# Tuning a minibinder against a bacterial antitoxin

The surface covered by this binder is a largely helical face of a bacterial ribbon-helix-helix domain protein, the antitoxin component of a toxin-antitoxin system. Hydrophobic side chains and tyrosines fill much of it, with charged residues around them and an N-terminal loop alongside. The 85-residue minibinder begins with its second and third helices against this face.

Target sequence: MPEKIYSFNGKDITMNVCIQIRAVVKLLQERFHIAFEEAVVLFYKSETYKTLQETENGLWAESAEYIADRYYEEQGK

Starting binder: NLEALKARRRRLKKKAEKKLKKLEKKKKKSSSSSASAATPEISIMAVQDAIQFLSAMEKSPSSSSVMEETIDFPEELLDAILAAN

The two are predicted to dock like this:
Amino acid sequence: MPEKIYSFNGKDITMNVCIQIRAVVKLLQERFHIAFEEAVVLFYKSETYKTLQETENGLWAESAEYIADRYYEEQGK
Amino acid sequence: NLEALKARRRRLKKKAEKKLKKLEKKKKKSSSSSASAATPEISIMAVQDAIQFLSAMEKSPSSSSVMEETIDFPEELLDAILAAN
């Protein structure tokens, strides 16, 4: 049974990741004036989301605004 | 009202697990067919997160005011994937 577990230094940080994903999606929704559903799909397609999943890099611990800025740079053209 | 919330989470988690199995079947079967606007891979990742978030909420024994802001996010996430497909 393959289960993804968000962990950092042996601690379960799943709720931290949940909070951050929601916050980033809301920021994208506001920035691009798009539906929540569209913002979810766009974020989940991004390299920023993939980086966020790799908890060892510490991105999950940054502010939601910082994570969103990485998304904007990724899309920057 | 805590027991009603826990029951809702259990039902939502079962619904999400059922959807995950359907998506995994679709991914295996549809490797030769053209994809819709939202790919099965994206849907699987979002549904997996929703399941993990629900499981983490079940394991939290202490009340947390922060969780009130995110309490509905797993359902919102699942609804978003359904709307995209």

All structures and outcomes here are computed, and none has been checked by experiment. Each trial edits the binder and is compared with the parent sequence, the best design up to that point.

## Trial 1: D49T, F53M, A80S

The edits are D49->T, F53->M and A80->S. Binder D49 hydrogen-bonds to target Y6, Y44 and Y49, F53 rests on target T14 and C18, and A80 meets target F36, E37 and V40.

The predicted effect is negative. T49 keeps only the bond to Y44, M53 lies on M15 and C18, and S80 retains just F36. Threonine probably cannot replace a carboxylate among the tyrosine hydroxyls, though the other edits may contribute.

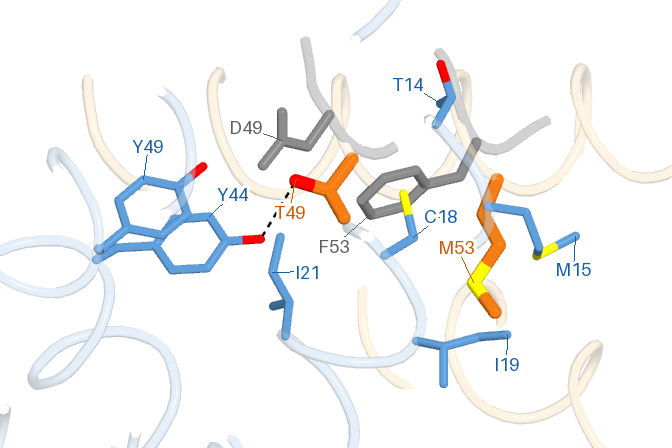
D49->T and F53->M near target T14, M15, C18, Y44 and Y49, with old side chains gray, new ones orange and target residues blue. In every panel, a dashed line is a polar contact in that particular model; the text follows the consensus of the predictions, so the two can differ.

## Trial 2: A46S, F73Y, E76R

Here A46->S joins F73->Y and E76->R. Binder A46 touches target Y44, F73 sits among target C18, I21, R22 and F36, and E76 leans on F36.

Predicted affinity falls sharply. The model cannot place this variant reliably, so its contacts are unknown. Adding hydroxyls at mostly nonpolar sites is one plausible cost.

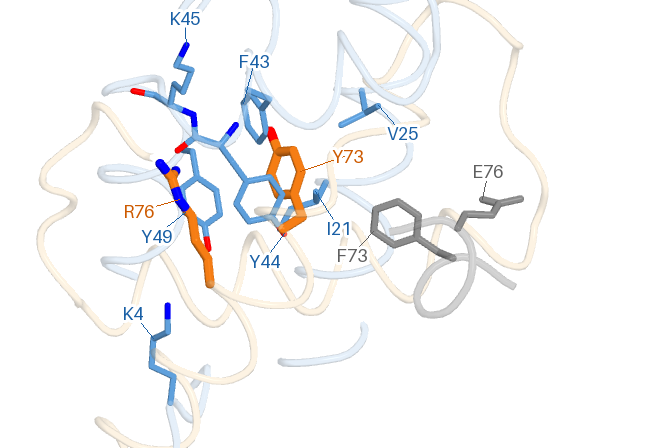
F73->Y and E76->R, overlaid on the parent's pose, with target I21, V25, F43 and Y44.

## Trial 3: V66R, T70V, I81L

This trial combines V66->R, T70->V and I81->L. Binder V66 has no stable partner, T70 contacts target I19 and R22, and I81 grazes target V40.

The set is predicted to be neutral, and the parent sequence stays. R66 reaches I19 and V70 adds C18, while L81 makes no lasting contact and binder L77 leaves target Y44. Small gains and losses may cancel.

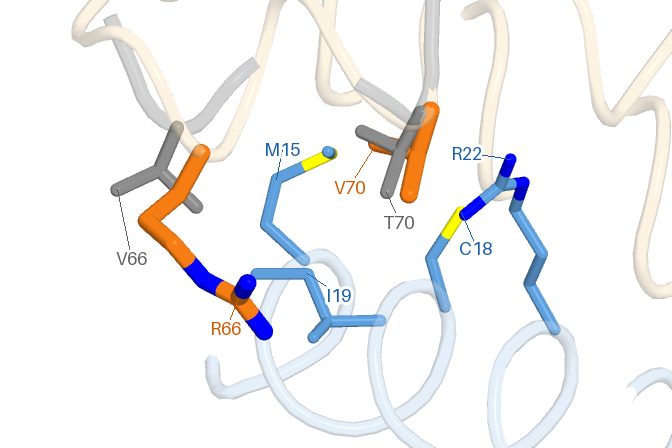
T70->V and V66->R beside target M15, C18, I19 and R22.

## Trial 4: A56T, F73K, E76N

A56->T alters a binder residue lying on target T14 and M15. F73->K and E76->N replace the ring beside target C18 and I21 and the glutamate on target F36.

The variant is far less likely to bind, by the model, and has no dependable pose. A lysine charge in the ring's hydrophobic niche is a likely cause, but it is not tested alone.

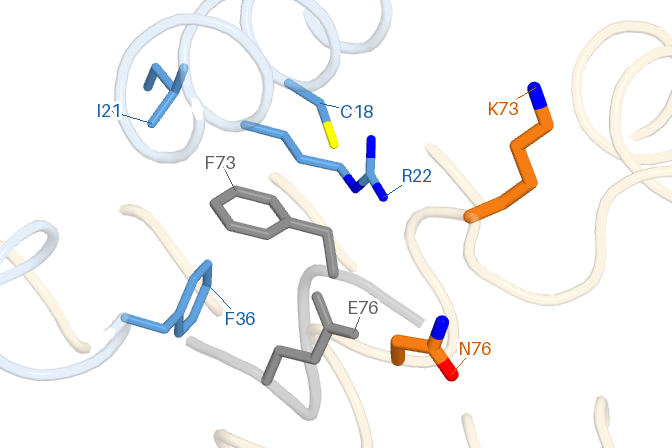
F73->K and E76->N, superimposed on the parent's pose, near target C18, I21, R22 and F36.

## Trial 5: A46M, Q52A, T70M

The edits are A46->M, Q52->A and T70->M. Binder A46 touches target Y44, Q52 hydrogen-bonds to the backbone of target K4, and T70 meets target I19 and R22.

The combination is predicted to be beneficial and becomes the parent sequence. M46 spans target V40, V41 and Y44, and M70 adds C18. A52 gives up the hydrogen bond but stays against K4, while binder I51 and S55 engage target E3. The long, flexible methionines probably cover nonpolar surface that shorter residues miss, although the credit cannot be divided.

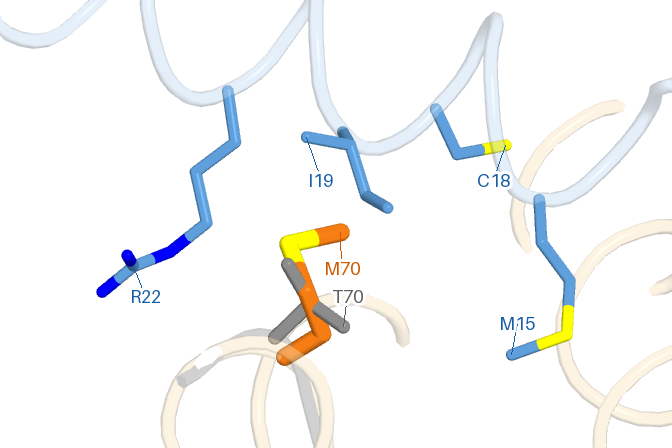
T70->M beside target M15, C18, I19 and R22.

## Trial 6: F53M, E76R

F53->M is paired with E76->R. In the new parent, binder F53 rests on target M15 and C18, and E76 touches target F36 and forms a salt bridge with target R22.

Predicted affinity holds steady, and neither edit is kept. M53 contacts only C18, and R76 keeps F36 without the bridge. Since reversing the charge is tolerated, that bridge seems dispensable.

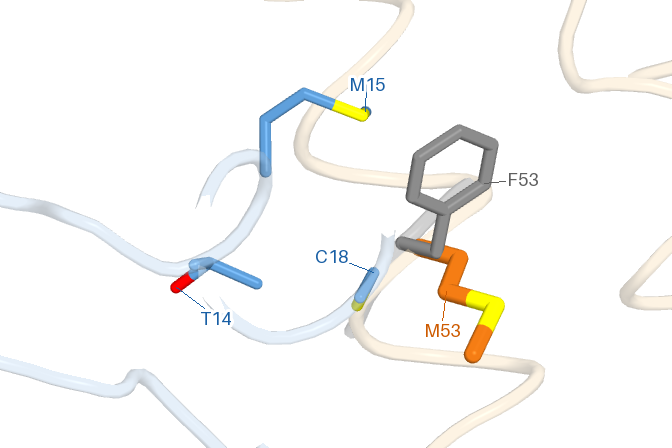
F53->M near target T14, M15 and C18.

## Trial 7: A38E, F53M, S62Y

F53->M, at the binder's contact with target M15 and C18, now comes with A38->E and S62->Y, whose original residues have no stable target partner.

These edits are predicted to be deleterious. M53 again keeps only C18, and E38 and Y62 stay clear of the target. Binder M45 loses target Y44 and M46 loses target V40, though other contacts form. As M53 is tolerated in trial 6, the cause is unclear.

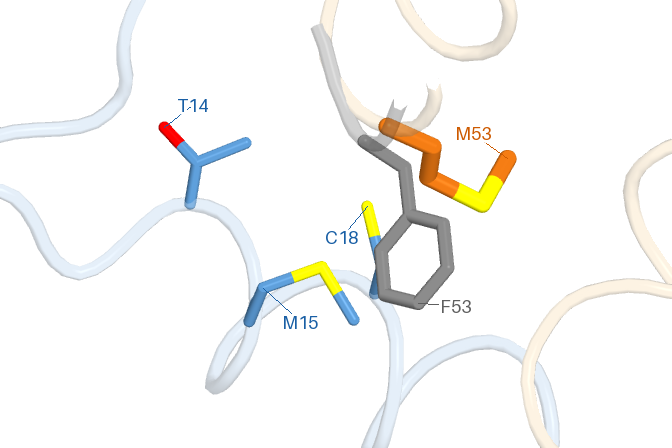
F53->M with target T14, M15 and C18.

## Trial 8: I42V, V66L

I42->V shortens a binder side chain on target Y44 and K45, and V66->L lengthens one on target I19.

The predicted effect is neutral, leaving the parent in place. V42 keeps only K45, and L66 slips off I19. Both lost contacts appear to be peripheral.

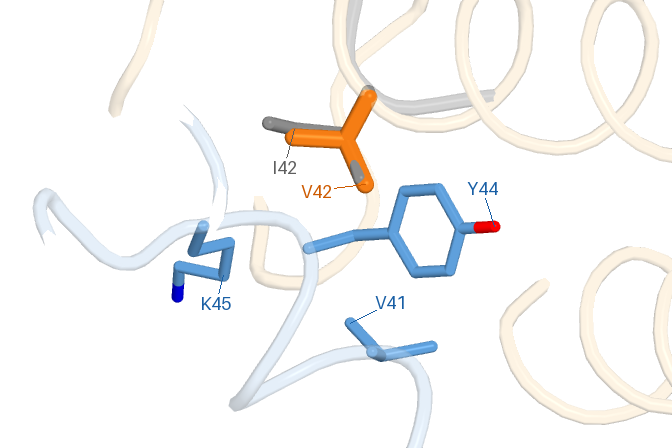
I42->V beside target V41, Y44 and K45.

## Trial 9: L54A, E76R, L77T

This trial makes L54->A, E76->R and L77->T. Binder L54 has no regular partner, E76 meets target R22 and F36, and L77 touches target Y44.

By the model, the variant is about as likely to bind, and it is not adopted. A54 remains uninvolved, R76 keeps F36, and T77 only brushes target F36 and V40. Neither the R22 bridge nor the leucine looks essential.

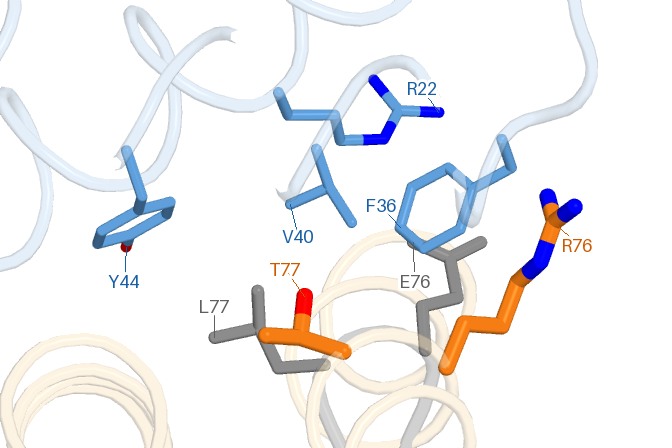
E76->R and L77->T near target R22, F36, V40 and Y44.

## Trial 10: Q48H, F53I

Q48->H changes a binder residue against target K4, and F53->I changes the ring on target M15 and C18.

Predicted affinity falls. Both new residues keep those partners, but binder I51 and A52 lose target E3 and K4, and F73 trades target C18 for F36. Histidine or the branched isoleucine may shift how the helices seat.

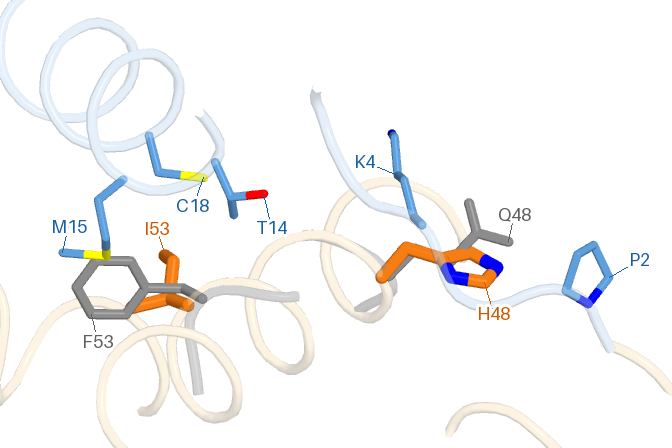
F53->I and Q48->H with target K4, T14, M15 and C18.

## Trial 11: E17H, A37Y, A84L

The edits are E17->H, A37->Y and A84->L. Binder E17 has no steady partner, while A37 and A84 skim target K45 and V41, respectively.

The outcome is predicted to be neutral, so the parent stands. H17 hydrogen-bonds to target E3, Y37 meets target E38 and V41 and bonds to K45 through backbone, and L84 covers target E37 and V41. Extra contacts at the rim seem to add little.

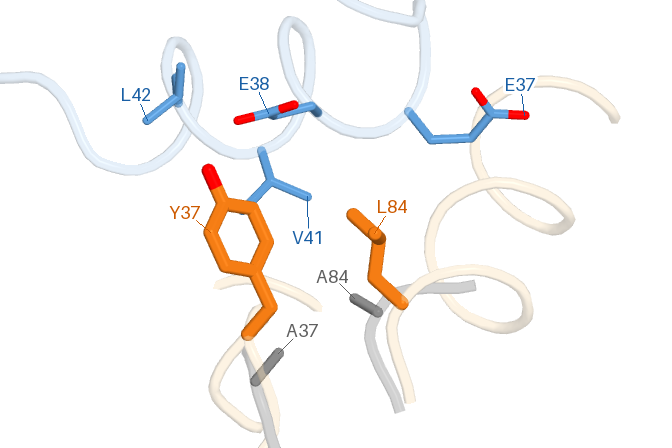
A37->Y and A84->L beside target E37, E38, V41 and L42.

## Trial 12: M46F, Q48R, E76D

Here M46->F accompanies Q48->R and E76->D. Binder M46 covers target V40, V41 and Y44, Q48 lies on target K4, and E76 pairs with target R22 while touching F36.

The model rates this variant less likely to bind. F46 keeps the same partners, R48 hardly reaches K4, and D76 loses the bridge. That loss is tolerated elsewhere, so the rigid ring or a positive charge beside K4 is the likelier cost.

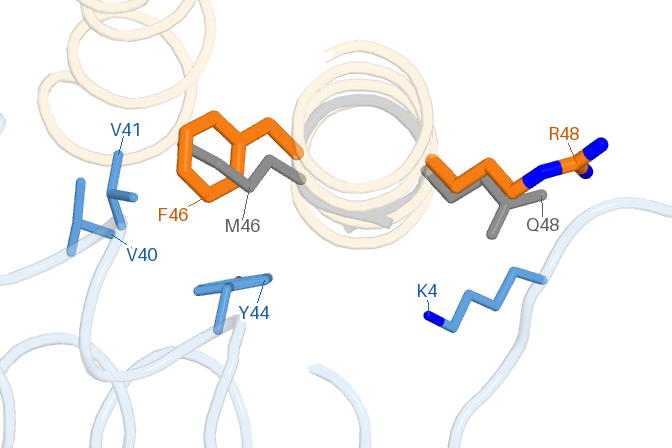
M46->F and Q48->R with target K4, V40, V41 and Y44.

## Trial 13: K13N, D49F

K13->N replaces the binder's salt-bridge partner for target E3. D49->F replaces the aspartate that bonds to target Y6, Y44 and Y49 and, in this parent, pairs with target K4.

The predicted effect is strongly negative, and no trustworthy pose emerges. Phenylalanine offers neither charge nor hydrogen bonds to this polar cluster, which probably matters, though losing K13 may too.

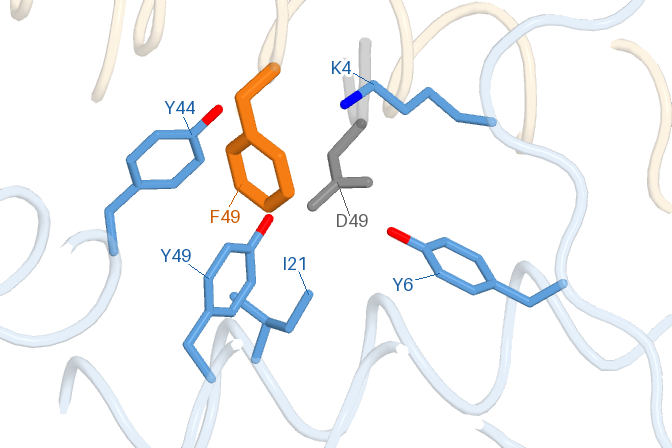
D49->F among target K4, Y6, I21, Y44 and Y49.

## Trial 14: D49H, S55T

D49->H edits the same binder aspartate, between target K4 and the tyrosines. S55->T edits a serine hydrogen-bonded to target E3.

Predicted affinity drops steeply. H49 still touches Y6 and bonds to Y44, but the salt bridge and other hydrogen bonds vanish. T55 merely rests on E3, and binder Q48 and A52 leave K4. Together with trials 1 and 13, this suggests that position 49 needs a compact carboxylate.

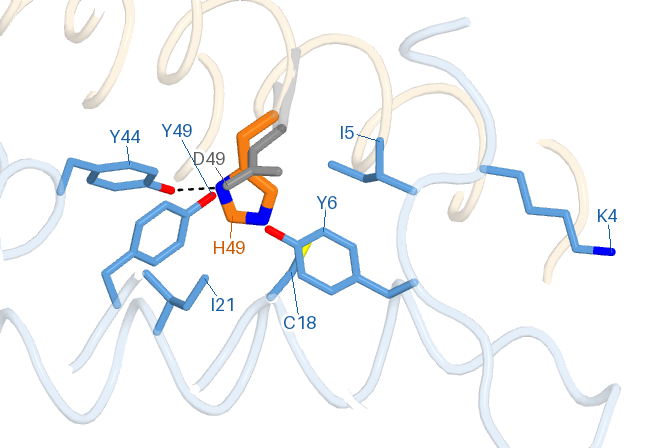
D49->H near target K4, Y6, Y44 and Y49.

## Trial 15: A52T, A80P, A83R

Binder alanines change through A52->T, A80->P and A83->R. A52 touches target K4, and the others touch target E37.

The set is predicted to be deleterious. T52 bonds to the K4 backbone and meets target Y6, P80 stays on E37, and R83 forms a salt bridge with it. However, binder D49 loses its bridge to K4. That loss, or proline straining the helix, may outweigh the gains.

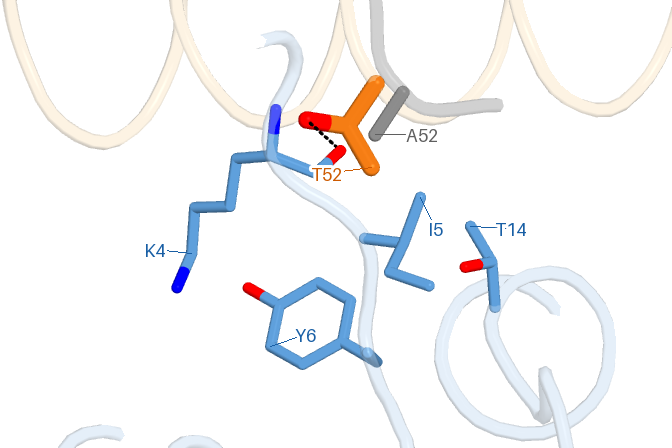
A52->T beside target K4, I5, Y6 and T14.

## Trial 16: F73M, A80N

F73->M replaces the binder ring on target C18, I21 and R22, and A80->N enlarges a residue on target E37.

Binding becomes less likely in the model. M73 keeps R22 but moves to target F36 and V40, and N80 scarcely touches E37. Binder E76 loses R22 and approaches the like-charged E37. Methionine apparently fills the ring's niche poorly, though N80 may share the blame.

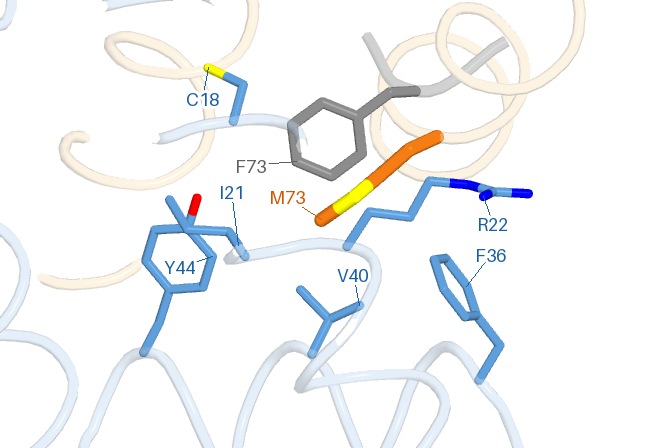
F73->M among target C18, I21, R22, F36 and V40.

## Trial 17: P40V, S62Y

P40->V lies in the binder's second helix and S62->Y in a loop. Neither original residue has a lasting target contact.

Predicted affinity rises, and both edits enter the parent sequence. Neither new residue engages the target, and binder M45 loses target Y49, so contacts do not explain the gain. Removing proline may steady the helix. Y62 also appears in the unfavorable trial 7, which hints at valine without isolating it.

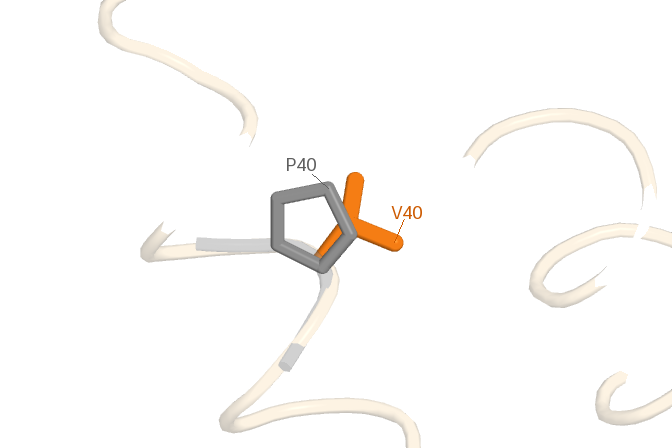
P40->V on the binder, with no target residue near enough to draw.

## Trial 18: E69Q, F73V, A83N

The edits are E69->Q, F73->V and A83->N. Binder E69 grazes target R22, F73 sits on target C18, I21 and R22, and A83 touches target E37.

The predicted effect is negative. Q69 loses contact, V73 misses I21, and N83 only brushes E37. Binder M70 also leaves R22. Valine is probably too short to fill the ring's place.

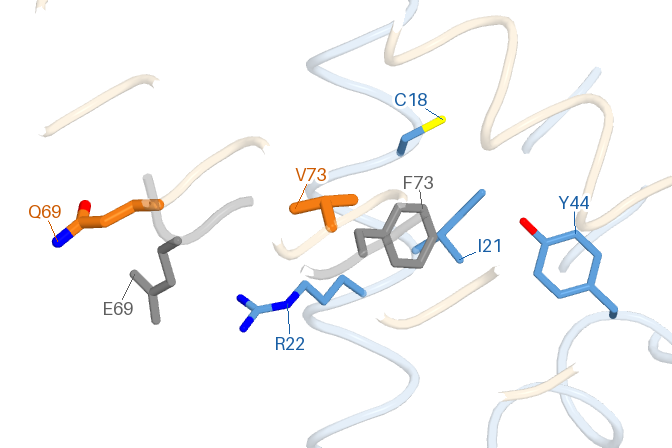
F73->V and E69->Q near target C18, I21, R22 and Y44.

## What the predictions favor

The best design comes from trial 17 and carries P40->V, A46->M, Q52->A, S62->Y and T70->M. It is predicted to be much more likely to bind than the start, with a confidently modelled interface.

Final binder: NLEALKARRRRLKKKAEKKLKKLEKKKKKSSSSSASAATVEISIMMVQDAIAFLSAMEKSPYSSSVMEEMIDFPEELLDAILAAN

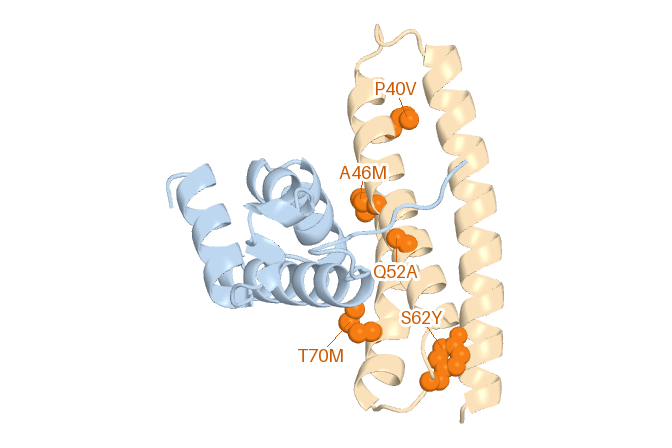
The final complex, with the target pale blue, the binder pale orange and side chains changed from the start as orange spheres.

The predictions favor aspartate at binder position 49, facing target K4, Y6, Y44 and Y49, and phenylalanine at 73, against target C18, I21 and R22. Every variant replacing either scores as less likely to bind, although each also carries other edits.

Around these anchors, the model favors hydrophobic coverage: methionine at binder 46 over target V40, V41 and Y44, methionine at 70 over target C18, I19 and R22, and phenylalanine at 53, where methionine is sometimes tolerated. Alanine suits binder 52, 56 and 80, and replacing the proline at 40 may help indirectly. Binder positions 42, 66, 76 and 77 appear more forgiving.

Avoid removing the carboxylate at 49, making 73 smaller or more polar, and disturbing the binder's contacts with target E3 and K4. Added rim contacts and salt bridges do not by themselves promise higher predicted affinity.